# Side-chain replacements in a nanobody against a Daphnia RNase H type-1 domain-containing protein

The target is an RNase H type-1 domain-containing protein from Daphnia, or possibly one domain of it: MYNQMHPDFTVDRNGYVIVYIDGACPGNGIQGARGGIGVWFGNNHPLNVSEPLRRHEFIHTNPTNQVAEIKAAIRACELLRNYGVERVVIFTDSQYLIDSITDWIFTWQSNGWRTYQGQPVVHKALYEELLFWTRDFDCVEWSHVPSHYNKADSLAKIGAESY

The starting nanobody, numbered sequentially rather than by an antibody scheme: QVQLVESGGGLVQPGGSLRLSCAASGFTFSDHFMSWVRQAPGEGFEWVSSIFADGSIYDGDSAKGRFTTSRDDAKNTLYLQMSNLQPEDTGVYYCATLVPIGRGRLKWSWGQGTQVTVSS

All structures and binding effects described here are computed, not measured.

## P100N + I101T

With P100N + I101T in CDR3, the binder is predicted to grip the target about as well as before. P100 rests against the target's F106, whereas N100 hydrogen-bonds to the backbone of target T102. I101 only grazes target C139, T101 has no steady partner, and binder D31 stops packing against target S110. The new bond may roughly offset the lost packing. The starting design is retained.

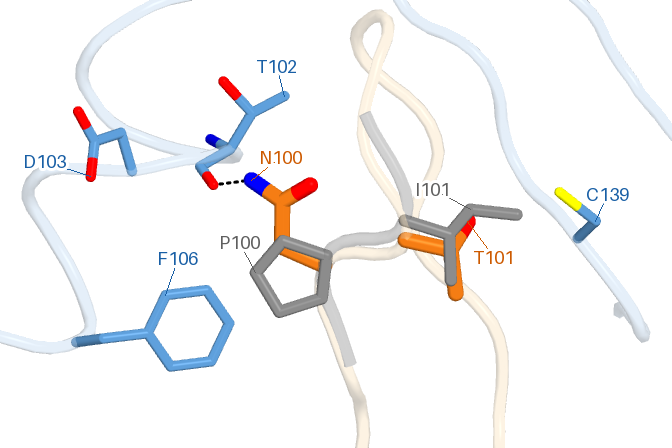
P100N + I101T near target T102, D103, F106 and C139, with old side chains gray, new ones orange and target residues blue. In every panel, a dashed line is a polar contact in that particular model; the text goes by what most predictions agree on, which may be fewer bonds.

## L98Y

According to the prediction, the L98Y variant binds worse than the starting design. In CDR3, L98 lightly touches the target's F106, L131 and T134. The variant has no reliable modelled placement, so its contacts are unknown, but tyrosine may be too large or too polar for this space. Leucine stays.

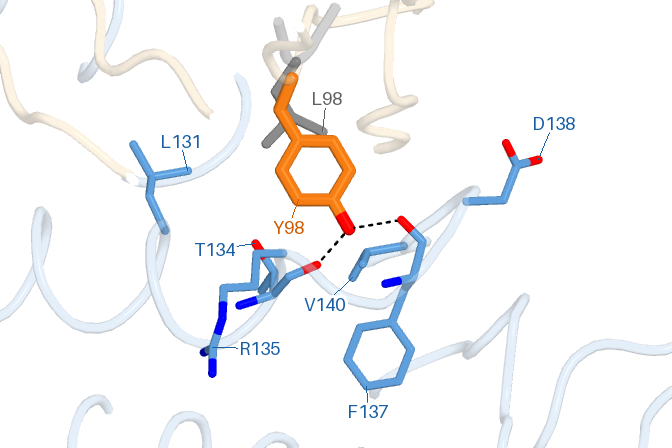
L98Y with target L131, T134, R135 and F137.

## F52H + S56H

If tested, F52H + S56H should come out behind the starting design. In CDR2, F52 lies against the target's E128 and L131, while S56 just reaches E128. The variant's binding position is uncertain. Histidine plausibly suits a leucine surface less well than phenylalanine does, but either replacement could be responsible, and neither is kept.

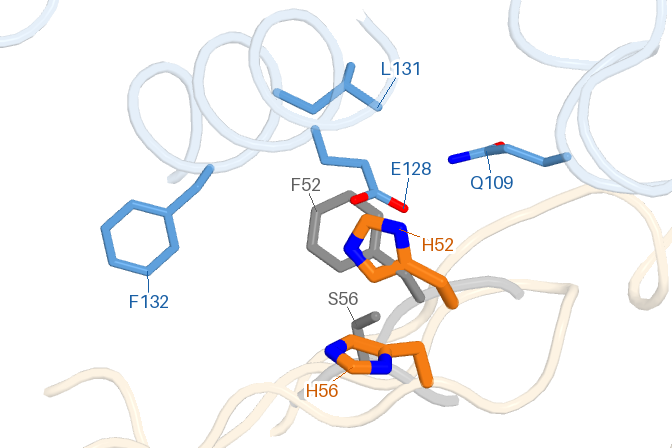
F52H + S56H with target Q109, E128, L131 and F132.

## F52V + K107I

In the model, F52V + K107I makes the binder less sticky toward the target. Valine is shorter than the ring that covers target E128 and L131, and isoleucine cannot reproduce the salt bridge from CDR3 residue K107 to target D138. No dependable complex emerges to show which loss matters more. Both replacements are dropped.

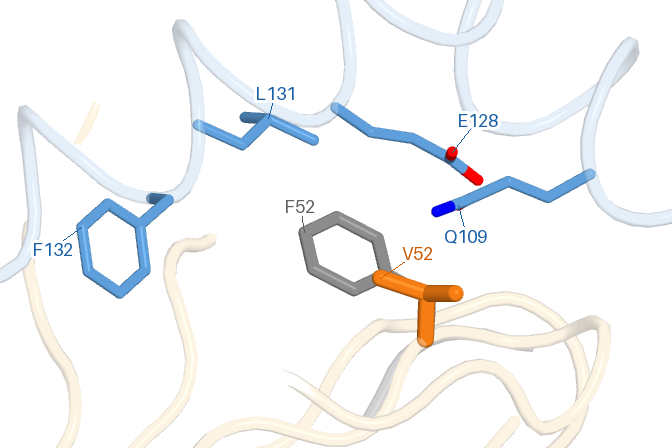
F52V with target Q109, E128, L131 and F132.

## R103P + L106I

With R103P + L106I in CDR3, the binder is expected to grip the target less well. R103 only skims target E141 and W142, but binder L106 packs against target F106 and forms a backbone hydrogen bond with V140 in a target strand. Proline's rigidity or isoleucine's branching might disturb this arrangement, although the variant cannot be placed reliably. The starting design stands.

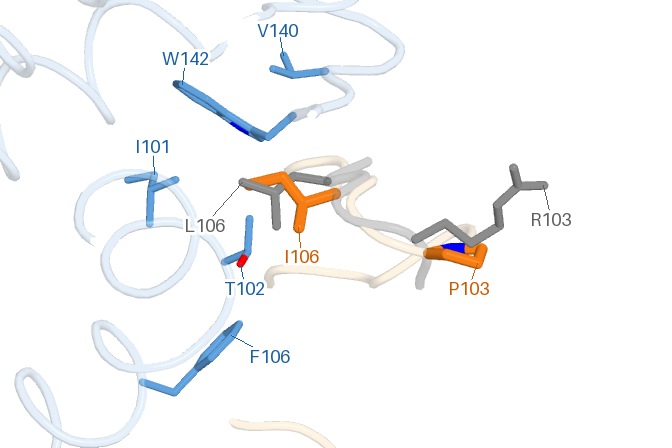
R103P + L106I with target F106, V140 and W142.

## S56R + R105H

The prediction has S56R + R105H binding worse than the starting design. In CDR3, R105 lies along target C139 and E141 and forms a salt bridge with the latter, a role that a shorter, mostly neutral histidine would probably fill poorly. Arginine at binder position 56 could attract target E128, but the new contacts are unresolved. Neither replacement is retained.

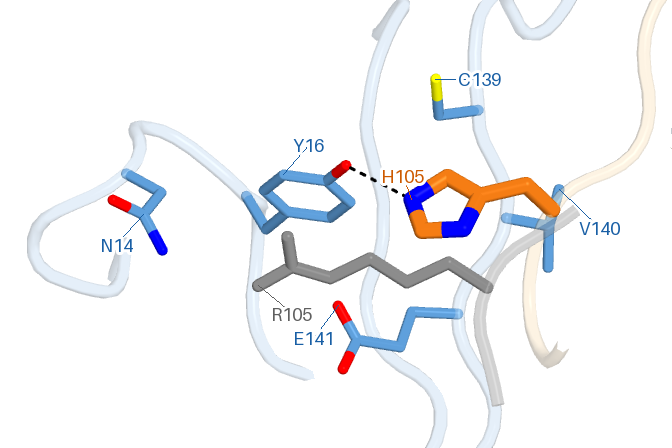
R105H with target Y16, C139, V140 and E141.

## D31W + L106F

In a test, D31W + L106F should trail the starting design. In CDR1, D31 packs against and hydrogen-bonds to target S110, while binder L106 meets target F106 and V140. The larger aromatic side chains may crowd either site, though the model gives no trustworthy arrangement to confirm this. The pair is set aside.

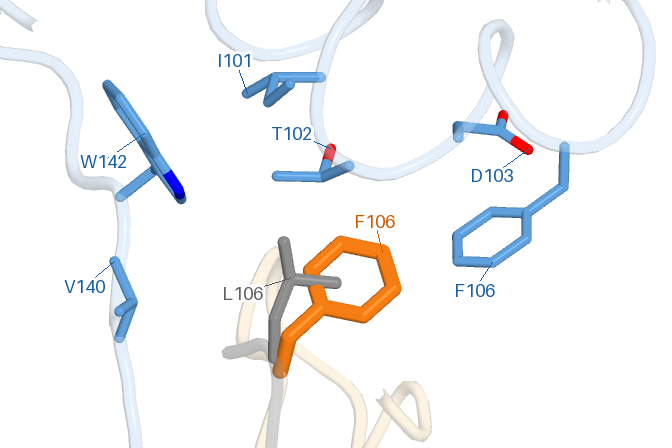
Binder L106F with target I101, F106, V140 and W142.

## D54S + Y58L

As modelled, D54S + Y58L in CDR2 leaves the binder less sticky. D54 has mixed surroundings, with a salt bridge to target K124 and a like charge nearby at target E128. Y58 rests on target F132. The replacements remove both a charge and an aromatic ring, and without a reliable complex the cause remains open. The starting design remains the best so far.

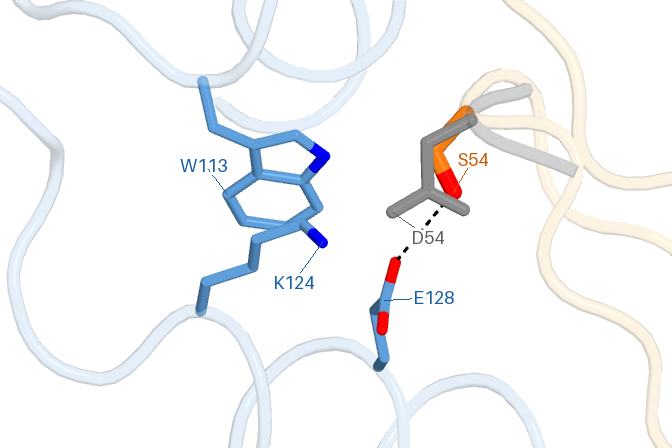
D54S with target W113, K124 and E128.

## D31R

With D31R, the binder is predicted to grip the target better. Where aspartate engages target S110, arginine lies against target F106 and hydrogen-bonds through its own backbone to target Q109. No salt bridge appears at this position, so the gain probably reflects that bond and the long side chain covering an aromatic ring. This becomes the best design so far.

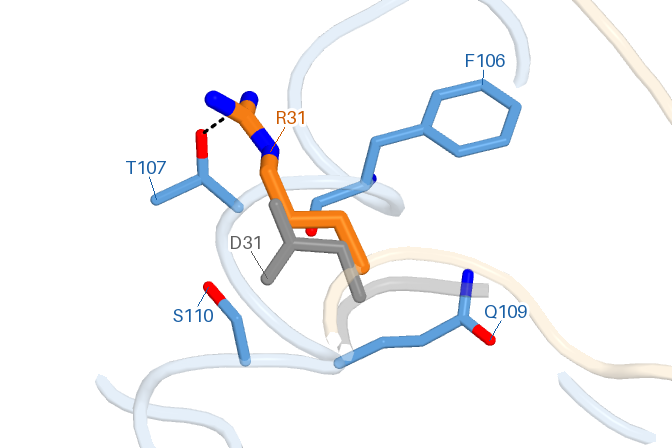
D31R with target F106, T107, Q109 and S110.

## S30M + P100R

According to the prediction, S30M + P100R binds better than the best design so far. In CDR1, S30 only brushes target Q109 and S110, whereas methionine packs against S110. At binder position 100, arginine exchanges proline's contact with target F106 for packing and a salt bridge with target D103. Either gain could outweigh the loss of a hydrogen bond between binder Y58 and target E128. Both replacements are carried forward.

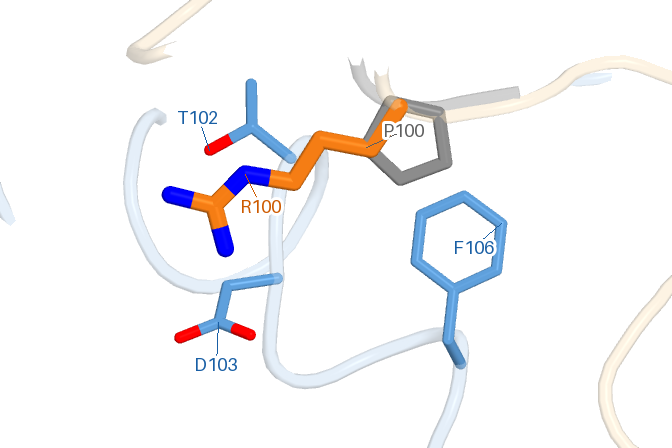
P100R with target T102, D103 and F106.

## F52L + R105W

If tested, F52L + R105W should fall far behind the best design so far. F52 now covers target Q109, E128 and L131, while R105 makes only glancing contact with target Y16 and C139 through E141. Lost ring packing or added tryptophan bulk could explain the result, but the variant has no convincing placement. Neither is kept.

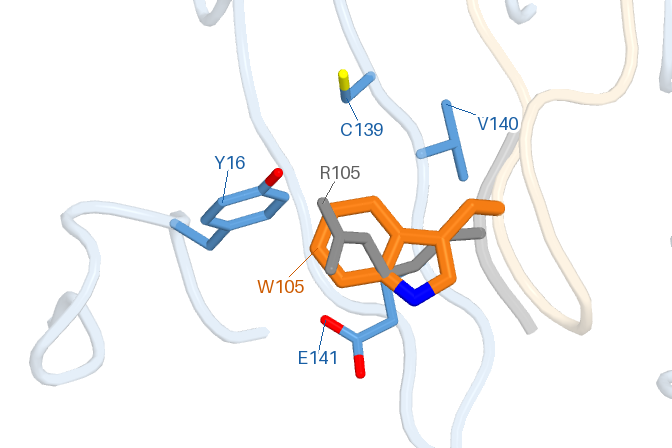
R105W with target Y16, C139, V140 and E141.

## Y58N

In the model, Y58N renders the binder far less sticky. Tyrosine spans E128, E129 and F132 on a target helix, and with asparagine no reliable complex is found. A small polar side chain apparently cannot stand in for the broad ring. Tyrosine stays.

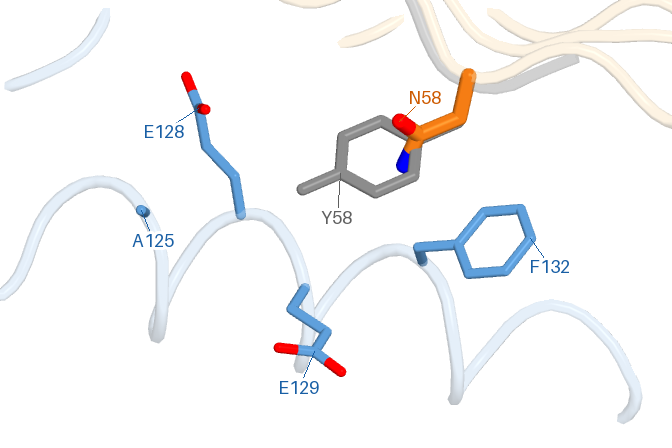
Y58N, laid onto the earlier design's pose, with target A125, E128, E129 and F132.

## S56T + Y58S

With S56T + Y58S, the predicted grip is far worse. T56 grazes target K124 and E128 just as serine does, but S58 keeps none of tyrosine's contacts. Binder M30 and F52 also lose their packing against target S110 and L131, respectively. Taken with Y58N, this suggests that the missing ring is the main cost. Both replacements are discarded.

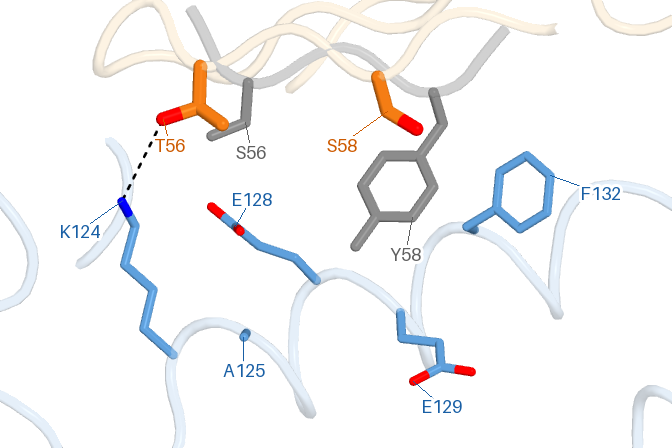
S56T + Y58S with target K124, E128, E129 and F132.

## F52W + D54E

The F52W + D54E variant is computed to bind far worse than the best design so far. W52 still meets target Q109 and E128 but misses L131. E54 retains both the salt bridge to target K124 and the unfavorable proximity to E128. In CDR1, M30 loses target S110 and R31 loses its bond to target Q109, so the larger side chains may unsettle the neighboring loop. Neither is adopted.

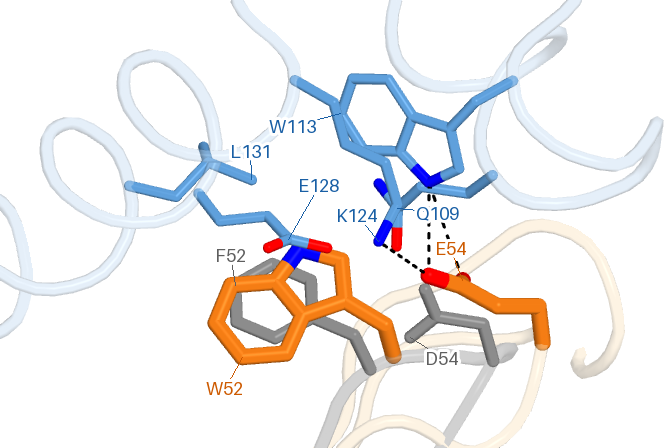
F52W + D54E with target Q109, K124, E128 and L131.

## A53S + R100P

If tested, A53S + R100P should come out ahead of the best design so far. In CDR2, S53 touches target Q109 more lightly than alanine does. The restored proline gives up the salt bridge with target D103 and returns to target F106. Binder Y58 regains its hydrogen bond to target E128, and binder R105 packs against target Y16. Neither replacement is isolated, but the D103 salt bridge appears dispensable. Both are carried forward.

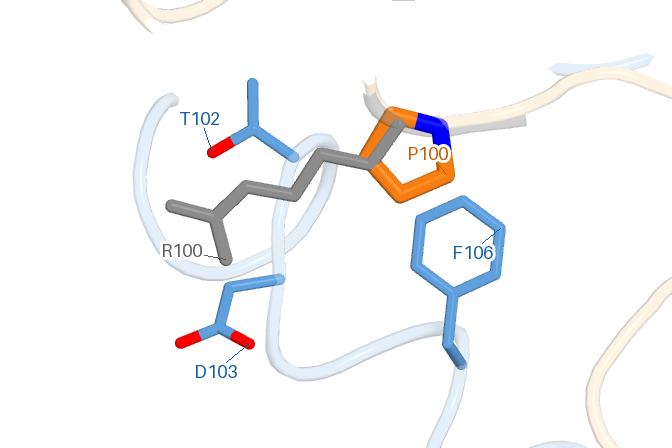
R100P with target T102, D103 and F106.

## F52L

As modelled, F52L alone makes the binder far less sticky. Phenylalanine lies across target Q109, E128 and L131, whereas the leucine variant cannot be positioned with confidence. Since designs with histidine, valine and tryptophan here also fare worse, the site seems to select for shape as well as hydrophobicity. Phenylalanine stays.

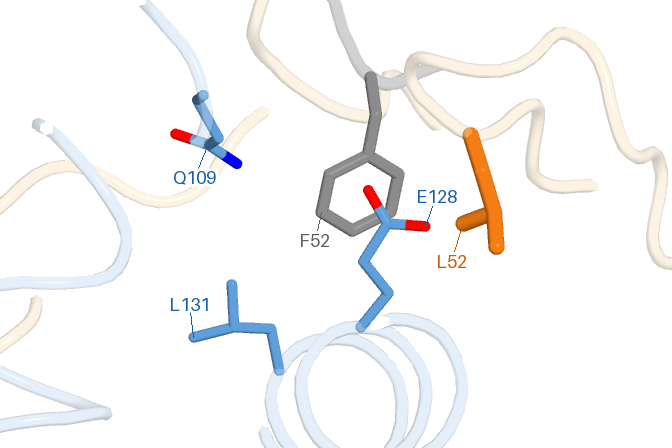
F52L with target Q109, E128 and L131.

## F33I + D54S

With F33I + D54S, the binder is predicted to grip better. In CDR1, I33 preserves phenylalanine's backbone hydrogen bond to target Q109 and its packing against target L131. S54 gives up the salt bridge to target K124 but replaces the like-charge encounter at target E128 with a hydrogen bond.

Binder S53, S56 and W108 gain hydrogen bonds to the target's Q109 backbone, E128 and T134, respectively. Meanwhile binder Y58 releases E128, and W108 loses its bond to the backbone of target F137. Relief of repulsion is a plausible explanation, although F33I may contribute. The earlier setback with D54S + Y58L may therefore owe more to Y58L. F33I and D54S are both kept.

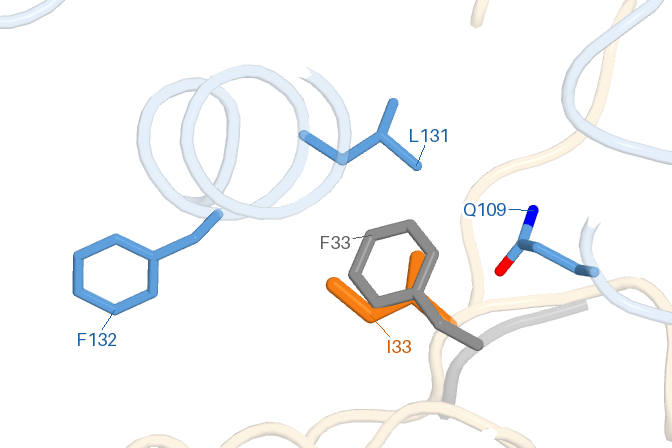
F33I with target Q109, L131 and F132.

## R31G + S56G

According to the prediction, R31G + S56G binds far worse than the best design so far. G31 exchanges arginine's contacts with target F106, Q109 and S110 for a backbone hydrogen bond to target W113, and G56 loses the bond to target E128. The binder shifts, bringing its T28 onto target S110 and its H32 from target F106 to Q109, while its M30 packing and I33 backbone bond disappear. Missing side chains and more flexible loops may both contribute. Neither replacement is retained.

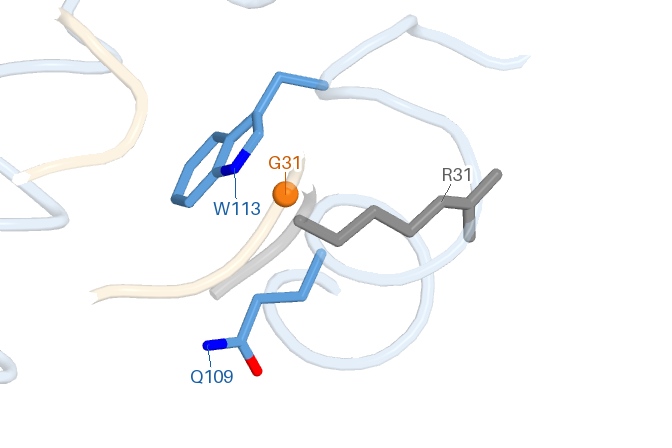
R31G, with the old binder laid onto the new pose, beside target Q109 and W113.

## The design carrying S30M + D31R + F33I + A53S + D54S

The best design overall is predicted to bind far better than the starting nanobody, and its interface is modelled with confidence.

Its sequence is: QVQLVESGGGLVQPGGSLRLSCAASGFTFMRHIMSWVRQAPGEGFEWVSSIFSSGSIYDGDSAKGRFTTSRDDAKNTLYLQMSNLQPEDTGVYYCATLVPIGRGRLKWSWGQGTQVTVSS

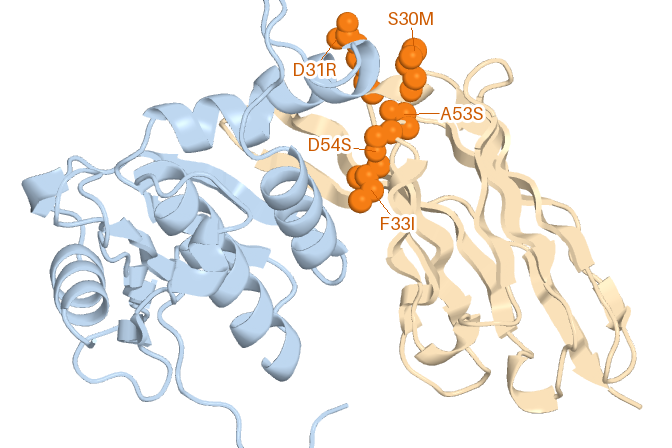
The whole final complex, with the target pale blue, the binder pale orange and side chains that differ from the start as orange spheres.

## What this target wants from a binder

Along the target helix bearing F106, Q109 and S110, the predictions favor long side chains at binder positions 30 and 31, with binder H32, P100 and L106 also gathered around F106. On the helix bearing target E128, L131 and F132, they favor phenylalanine at binder position 52 and tyrosine at 58, supported by hydrophobic I33 and framework W47. Beside the acidic E128, small neutral hydrogen-bond donors at binder positions 54 and 56 appear to fit best.

In the favored CDR3, G104, L106 and W108 pair backbone to backbone with target W142, V140 and D138, while the positively charged R105 and K107 meet target E141 and D138. Every design that alters binder positions 105 to 107 fares worse, though always with a second replacement present.

The predictions argue most strongly against replacing binder F52, removing the ring of Y58, or reducing positions 31 and 56 together to glycine.